The target is a putative Se/S carrier protein-like domain-containing protein from Enterobacterales.

Target sequence: MNIRYLFLFHTPLGAVLLKKALAQRQIMFRVFDAPRQLTAECGVAVSFNLPHDDCFQPFLNQDVSAVYRLDNESFPVLMWRDEQ

Starting nanobody, numbered sequentially along the chain: QVQLQESGGGLVQAGGSLRLSCTTSGFTSGSLVGSWFRQAPGEEREFVGAIGLLSGNADYADSVEGRFTISRDNAKNTFYLQMNSLKTEDTAVYYCARNREMSTDILRPSNYAVWGQGTQVTVSS

Here is the predicted structure of the unmutated complex.
């Protein structure tokens, strides 16, 4: 079972770093405008899927502002937010 | 040198099913993503879905999630789009594509190096 994550960023650099990390691991991803109902400092969001047993934390970088889990049926669930 | 050929398009009633095939001839070094796009008259090409050809993992546009399935048969150099529960808004020319080396950003057509010629899918009400 795969879980879809949505990463938001403080700056475009966070997205650049994440895209490079995903490409190196051959993980398909999408780049699109950050959803308005989610707080985003950068207007770019990146989403990708991980297997159920994999964690999203290795994909964090200094410019990631928040991570949400996307479900088919419900509002995105906040999984992590950069407080500091 | 590398060519993609779609097949399986046609006319089908709403609620019906079709299976499209995309066969690769030649070799694509480093190209490990196969994808499907579609284009209705007067519109831009729209992402439908993609599959990692080694992993077998697929990802889909929201508009087709749950109705379309992408699979592959690497022994035949072919990947497929199974379209179920077809709607009239699925009417389009469907294209298959293979990514540029090491690119896994799947939404943008500019990330794809090789394209098929397209196959028409028409869904009647």

All structures here are predicted, and every effect on binding is computed from the modelled interface rather than measured.

The first variant, I106T/L107P, changes two neighbors in the nanobody's CDR3. I106 rests against target M28 and R30 and shares a backbone hydrogen bond with target F29, while L107 also leans on R30. Computed binding goes down, and the starting design remains the running best. The variant cannot be placed on the target with confidence. Threonine offers less nonpolar surface and proline restricts the backbone, so either could unsettle this stretch.

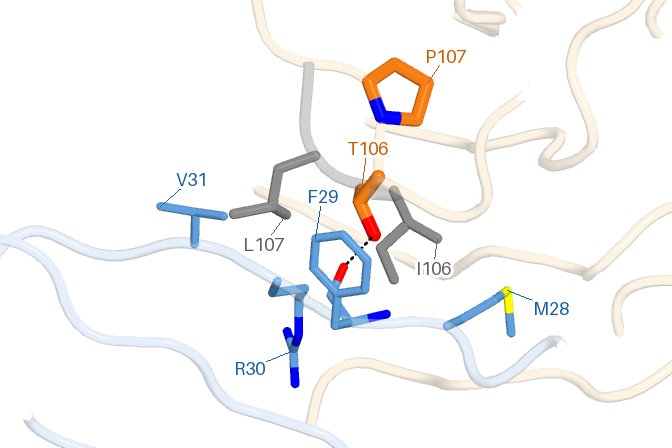
I106T/L107P beside target M28, F29, R30 and V31, with old side chains in gray, new ones in orange and target residues in blue. In every panel, a dashed line is a polar contact in that particular model; the text follows the consensus of the predictions, so the two can differ.

A50V/N57T alters CDR2, where A50 just brushes target M28 and N57 grazes target N2 and M28. This variant is expected to be a weaker binder than the running best. No reliable pose emerges, so contacts cannot explain the loss. Both new side chains branch close to the backbone, which may be awkward here.

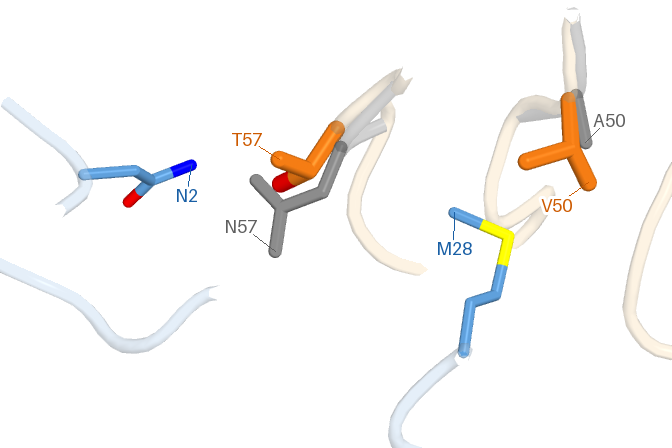
A50V/N57T laid onto the earlier design's pose, near target N2 and M28.

L32Y/D59E/I106L makes one substitution in each CDR. L32 lightly touches target Q26, D59 forms salt bridges with target R4 and R30, and I106 lies against target M28 and R30. Together they send computed binding down and leave the pose uncertain. D59E keeps the charge and I106L keeps the hydrophobicity, so reach and shape may matter, although the larger tyrosine could equally be responsible.

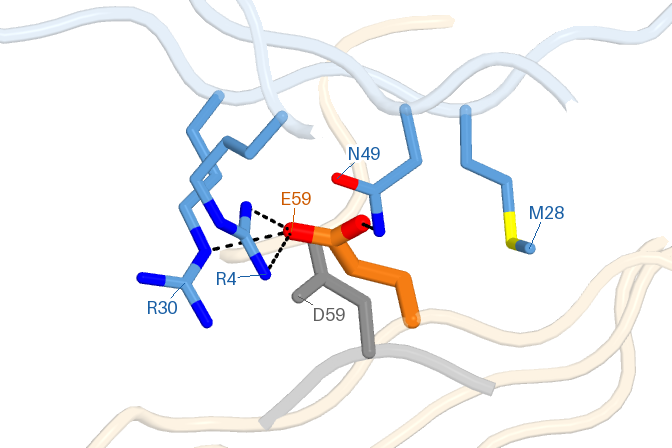
D59E with target R4, M28, R30 and N49.

In S103I/I106T/L107Y, a CDR3 serine with no lasting target contact changes along with the two hydrophobic residues that lie against target R30. Computed binding goes down sharply. There is no dependable complex to inspect, but a plausible cause is disrupted packing around R30, whose long carbon stem can accept aliphatic partners despite its charged tip.

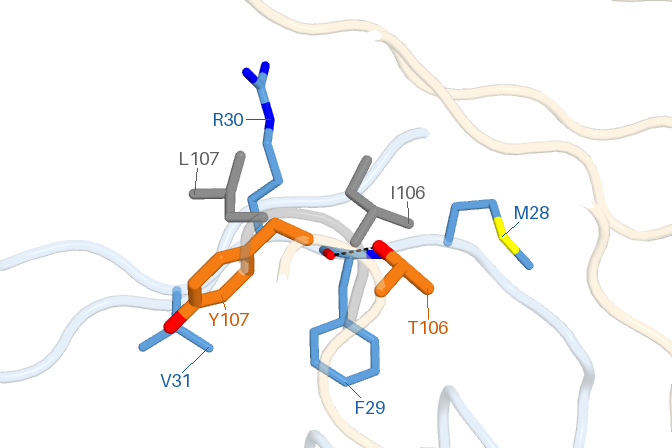
I106T/L107Y with target M28, F29, R30 and V31.

D59T changes only the CDR2 aspartate that pairs with target R4 and R30. The result is expected to be a weaker binder, and its position on the target is unresolved. Neutral threonine cannot form either salt bridge, which suggests that a negative charge between these arginines helps hold the nanobody in place.

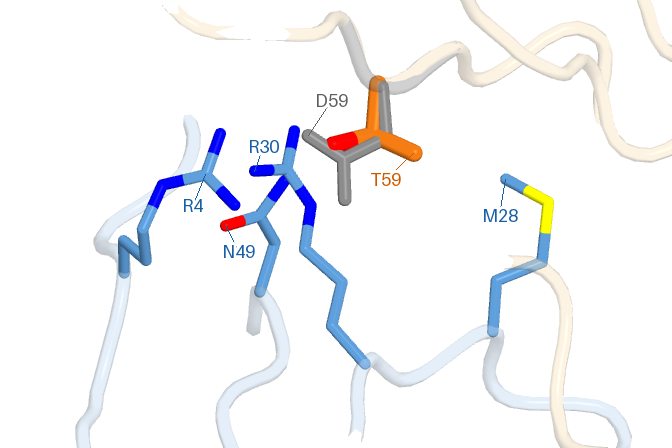
D59T superimposed on the earlier design's pose, with target R4, M28, R30 and N49.

S55N replaces a CDR2 serine that makes no consistent contact with the target. Computed binding goes up by a wide margin, and this variant becomes the running best. N55 forms a hydrogen bond to the backbone of target Q26, in a loop. Asparagine reaches farther than serine, so it probably spans a gap to a polar group that the short hydroxyl could not engage.

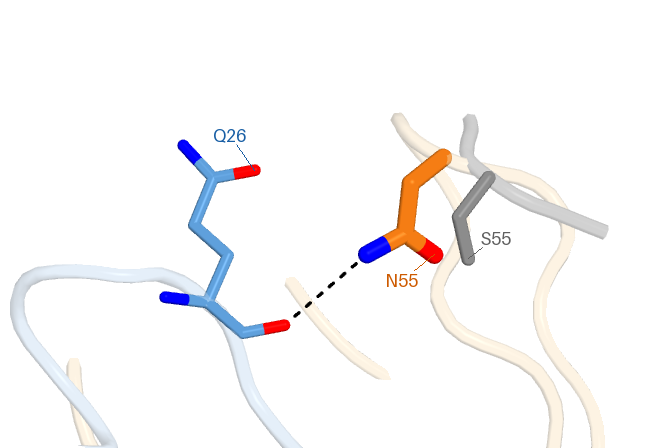
S55N next to target Q26.

With N55 carried forward, N111S changes a CDR3 residue that has no regular partner on the target. Computed binding is about the same, and the substitution is not kept. S111 finds no partner either. Elsewhere, binder N57 gains a hydrogen bond to target N2 and binder M102 settles against target A23 and Q24, while N55 loses its bond to target Q26. These changes may roughly cancel.

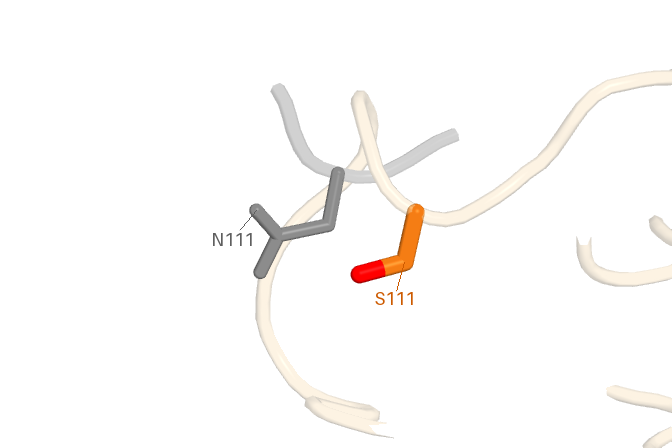
N111S, with no target residue close enough to be drawn.

S29Y/M102F/I106V replaces a CDR1 serine without a stable target contact, a CDR3 methionine that skims target A23, and the isoleucine against target M28 and R30. This combination is expected to be a much weaker binder than the running best, and it has no trustworthy pose. Valine is one carbon smaller than isoleucine and may pack less fully, but its effect cannot be separated from those of the two new rings.

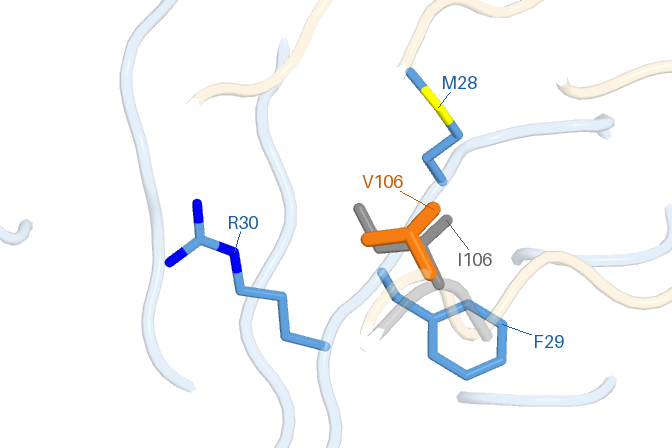
I106V with target M28, F29 and R30.

L107Y, on its own, exchanges the CDR3 leucine that leans on target R30. Computed binding goes down steeply, and the prediction no longer settles on a clear complex. Here the loss belongs to one substitution. Tyrosine often stacks well on arginine, but this site seems to suit a compact aliphatic side chain better than a long, rigid ring with a polar tip.

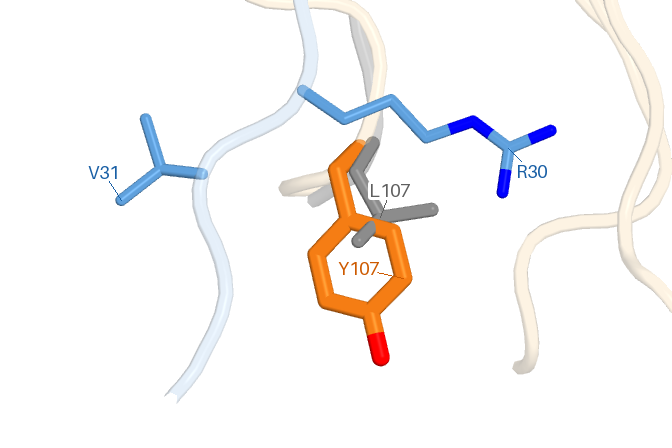
L107Y beside target R30 and V31.

M102F/T104Y puts two aromatic residues into CDR3. M102 only grazes target A23, whereas T104 lies along target Q26 through F29, hydrogen bonding to the I27 backbone through its side chain and to the F29 backbone through its own. The variant is expected to be a stronger binder and becomes the running best.

F102 still makes only glancing contact. Y104 gives up the I27 bond but keeps the F29 bond and extends its packing to A23, in a target helix. Binder D105 also picks up target V31, while N55 loses its bond to target Q26. The tyrosine's wider coverage may outweigh the lost hydrogen bonds.

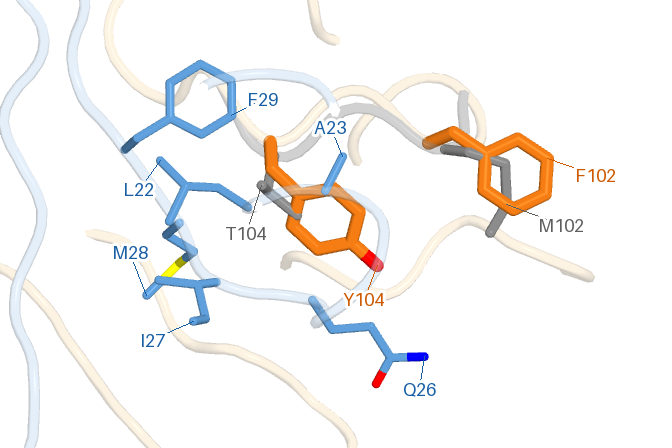
M102F/T104Y with target L22, A23 and Q26 through F29.

I51L/I106R/L107V changes a CDR2 residue at the fringe of target M28, together with the CDR3 pair that covers target M28 and R30. Computed binding goes far down, and no convincing pose is found. An arginine at binder position 106 would bring positive charge close to target R30, so repulsion is a reasonable suspect, as is reduced packing from the shorter valine.

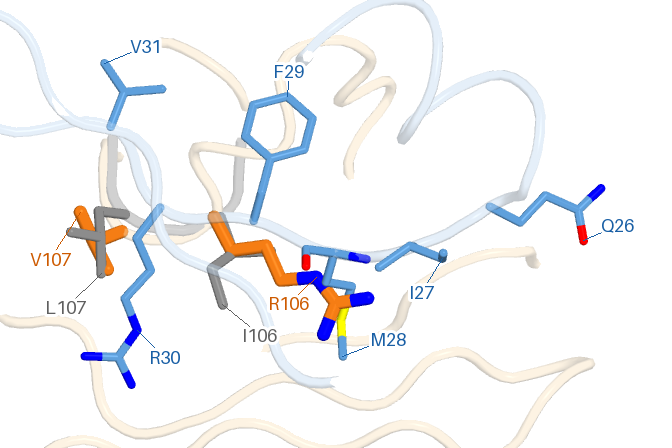
I106R/L107V laid onto the earlier design's pose, with target Q26 through V31.

Y104T restores threonine while keeping F102, removing the ring that spans target A23 and Q26 through F29. This variant is expected to be a much weaker binder than the running best. T104 recovers the hydrogen bond to the target I27 backbone but no longer reaches A23. In this background the ring appears to be worth more than that bond, and F102 alone does not account for the gain from M102F/T104Y.

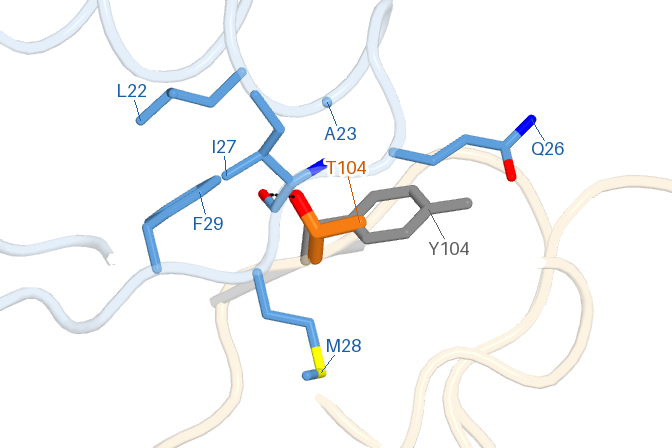
Y104T with target L22, A23 and Q26 through F29.

I51V/D105L trims the isoleucine that brushes target M28 and replaces the CDR3 aspartate resting on target F29 and V31. Computed binding goes down markedly. V51 remains marginal, and L105 touches target F29, R30 and V31, but binder L107 loses its packing against R30. The new leucine may gain its contact at a neighbor's expense, so a more hydrophobic residue need not improve the interface as a whole.

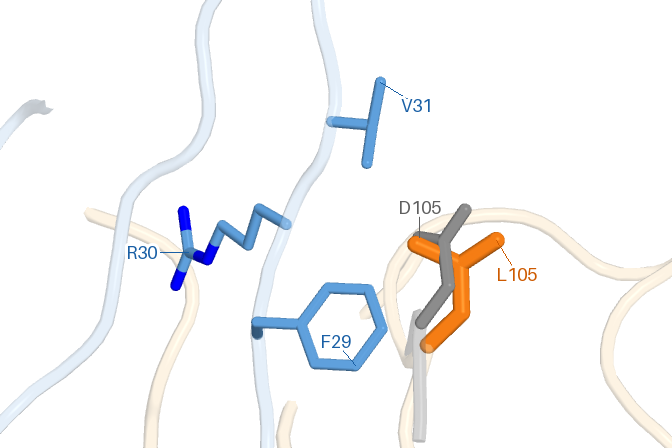
D105L beside target F29, R30 and V31.

I51V/D105R pairs the same trim near target M28 with a charge reversal over target F29 and V31. A much weaker binder is expected. V51 again scarcely meets the target. R105 retains the F29 and V31 contacts but comes close to the positive charge of target K19, and the pose shifts. Repulsion probably contributes, although I51V is shared with the previous variant and could play a part in both losses.

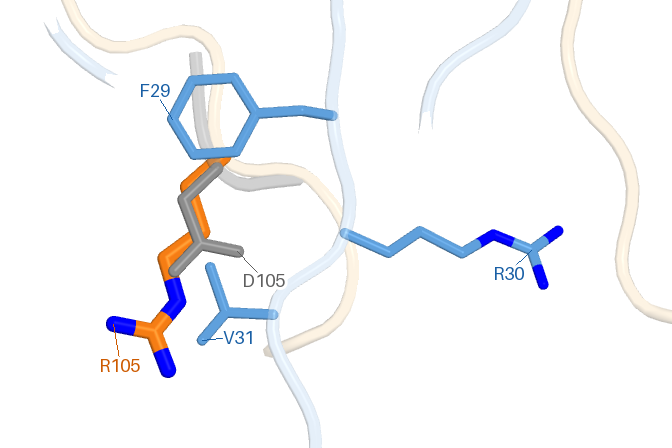
D105R beside target F29, R30 and V31.

D59E/Y104H lengthens the acid that bridges target R4 and R30 and shrinks the ring lying across target A23 and Q26 through F29. Computed binding goes down a long way. E59 keeps the R30 salt bridge, touches target M28 and hydrogen bonds to target N49, but no longer pairs with R4. H104 keeps most of the tyrosine's contacts but loses M28. Either loss could matter, and the added contacts apparently do not compensate.

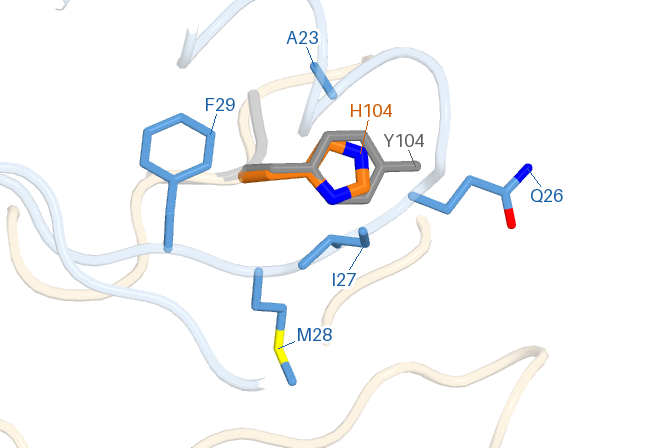
Y104H with target A23 and Q26 through F29.

A58T enlarges a CDR2 alanine that is only just in contact with target M28. Computed binding holds about level, so the running best keeps its alanine. T58 forms a hydrogen bond to target N49 through its backbone. The new side chain seems to be tolerated while adding little of its own.

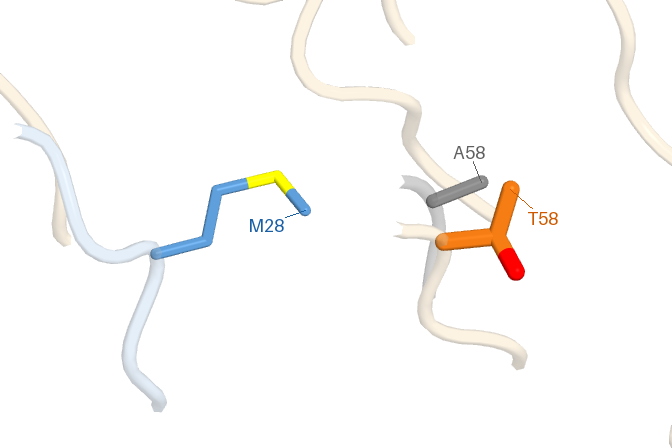
A58T near target M28.

V33F/D105E enlarges the CDR1 valine that sits on target M28 and lengthens the aspartate against target F29 and V31. This variant is expected to be a weaker binder. Both new residues keep the same partners, but binder Y104 loses its contact with M28. The phenylalanine may crowd the space around that methionine, though the longer acid could also fit less well.

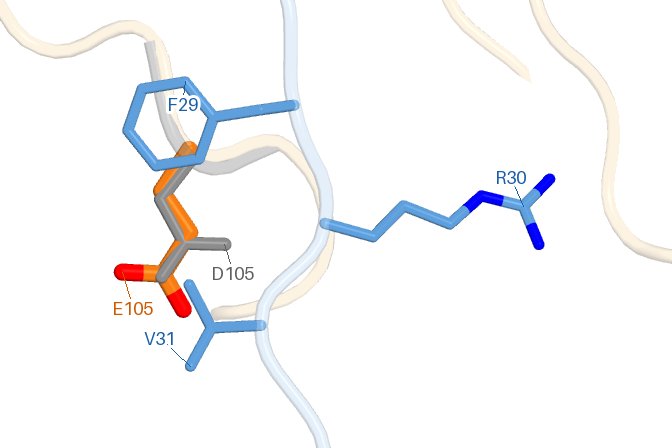
D105E with target F29, R30 and V31.

G34M/A58T/Y104T changes a CDR1 glycine with no persistent target contact, the alanine at the edge of target M28, and the tyrosine covering target A23 and Q26 through F29. Computed binding goes up, making this the running best.

M34 does not steadily engage the target, and T58 only grazes M28. T104 trades the A23 contact for its hydrogen bond to the target I27 backbone. Binder L54 now rests on target Q26 and N55 regains its bond to that residue's backbone, while D105 loses target V31. Alone, Y104T lowers computed binding greatly and A58T is neutral, so the gain seems to depend on G34M or on the combination. Methionine may fill space within the nanobody and steady its loops, but no variant tests it separately.

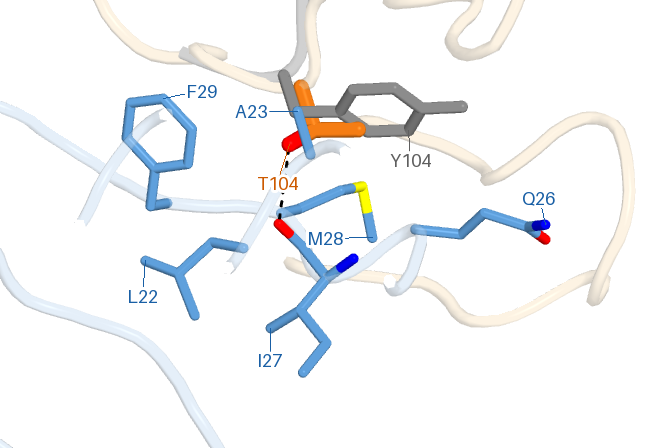
The Y104T substitution of G34M/A58T/Y104T, with target L22, A23 and Q26 through F29.

The best design overall differs from the start by G34M/S55N/A58T/M102F. It has a confidently predicted interface and is expected to be a much stronger binder than the starting nanobody.

Final sequence: QVQLQESGGGLVQAGGSLRLSCTTSGFTSGSLVMSWFRQAPGEEREFVGAIGLLNGNTDYADSVEGRFTISRDNAKNTFYLQMNSLKTEDTAVYYCARNREFSTDILRPSNYAVWGQGTQVTVSS

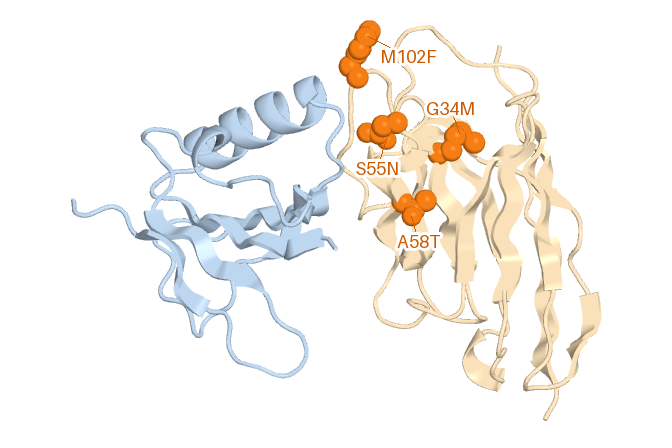
The whole final complex, with the target in pale blue, the binder in pale orange and the side chains that differ from the start as orange spheres.

Against this target, the predictions favor a binder that follows the Q26 to M28 loop into the strand at F29 and R30. Binder positions 104 and 106 hydrogen bond to target F29 backbone to backbone, while aliphatic V33, I106 and L107 together cover target M28 and R30. Aspartate at binder position 59 pairs with both target R4 and R30, and the backbone of framework Y60 also bonds to R30. Asparagine at 55, able to reach the target Q26 backbone, gives the clearest computed gain from one substitution. Position 104 depends on its surroundings: tyrosine is preferred alongside G34 and A58, yet the best design has threonine with M34 and T58.

The predictions argue most directly against replacing the acid at binder position 59 with threonine or the leucine at 107 with tyrosine. They also favor keeping I106 and D105, avoiding extra bulk at 33, and keeping positive charge away from target K19 and R30, though that advice rests on variants with several substitutions at once.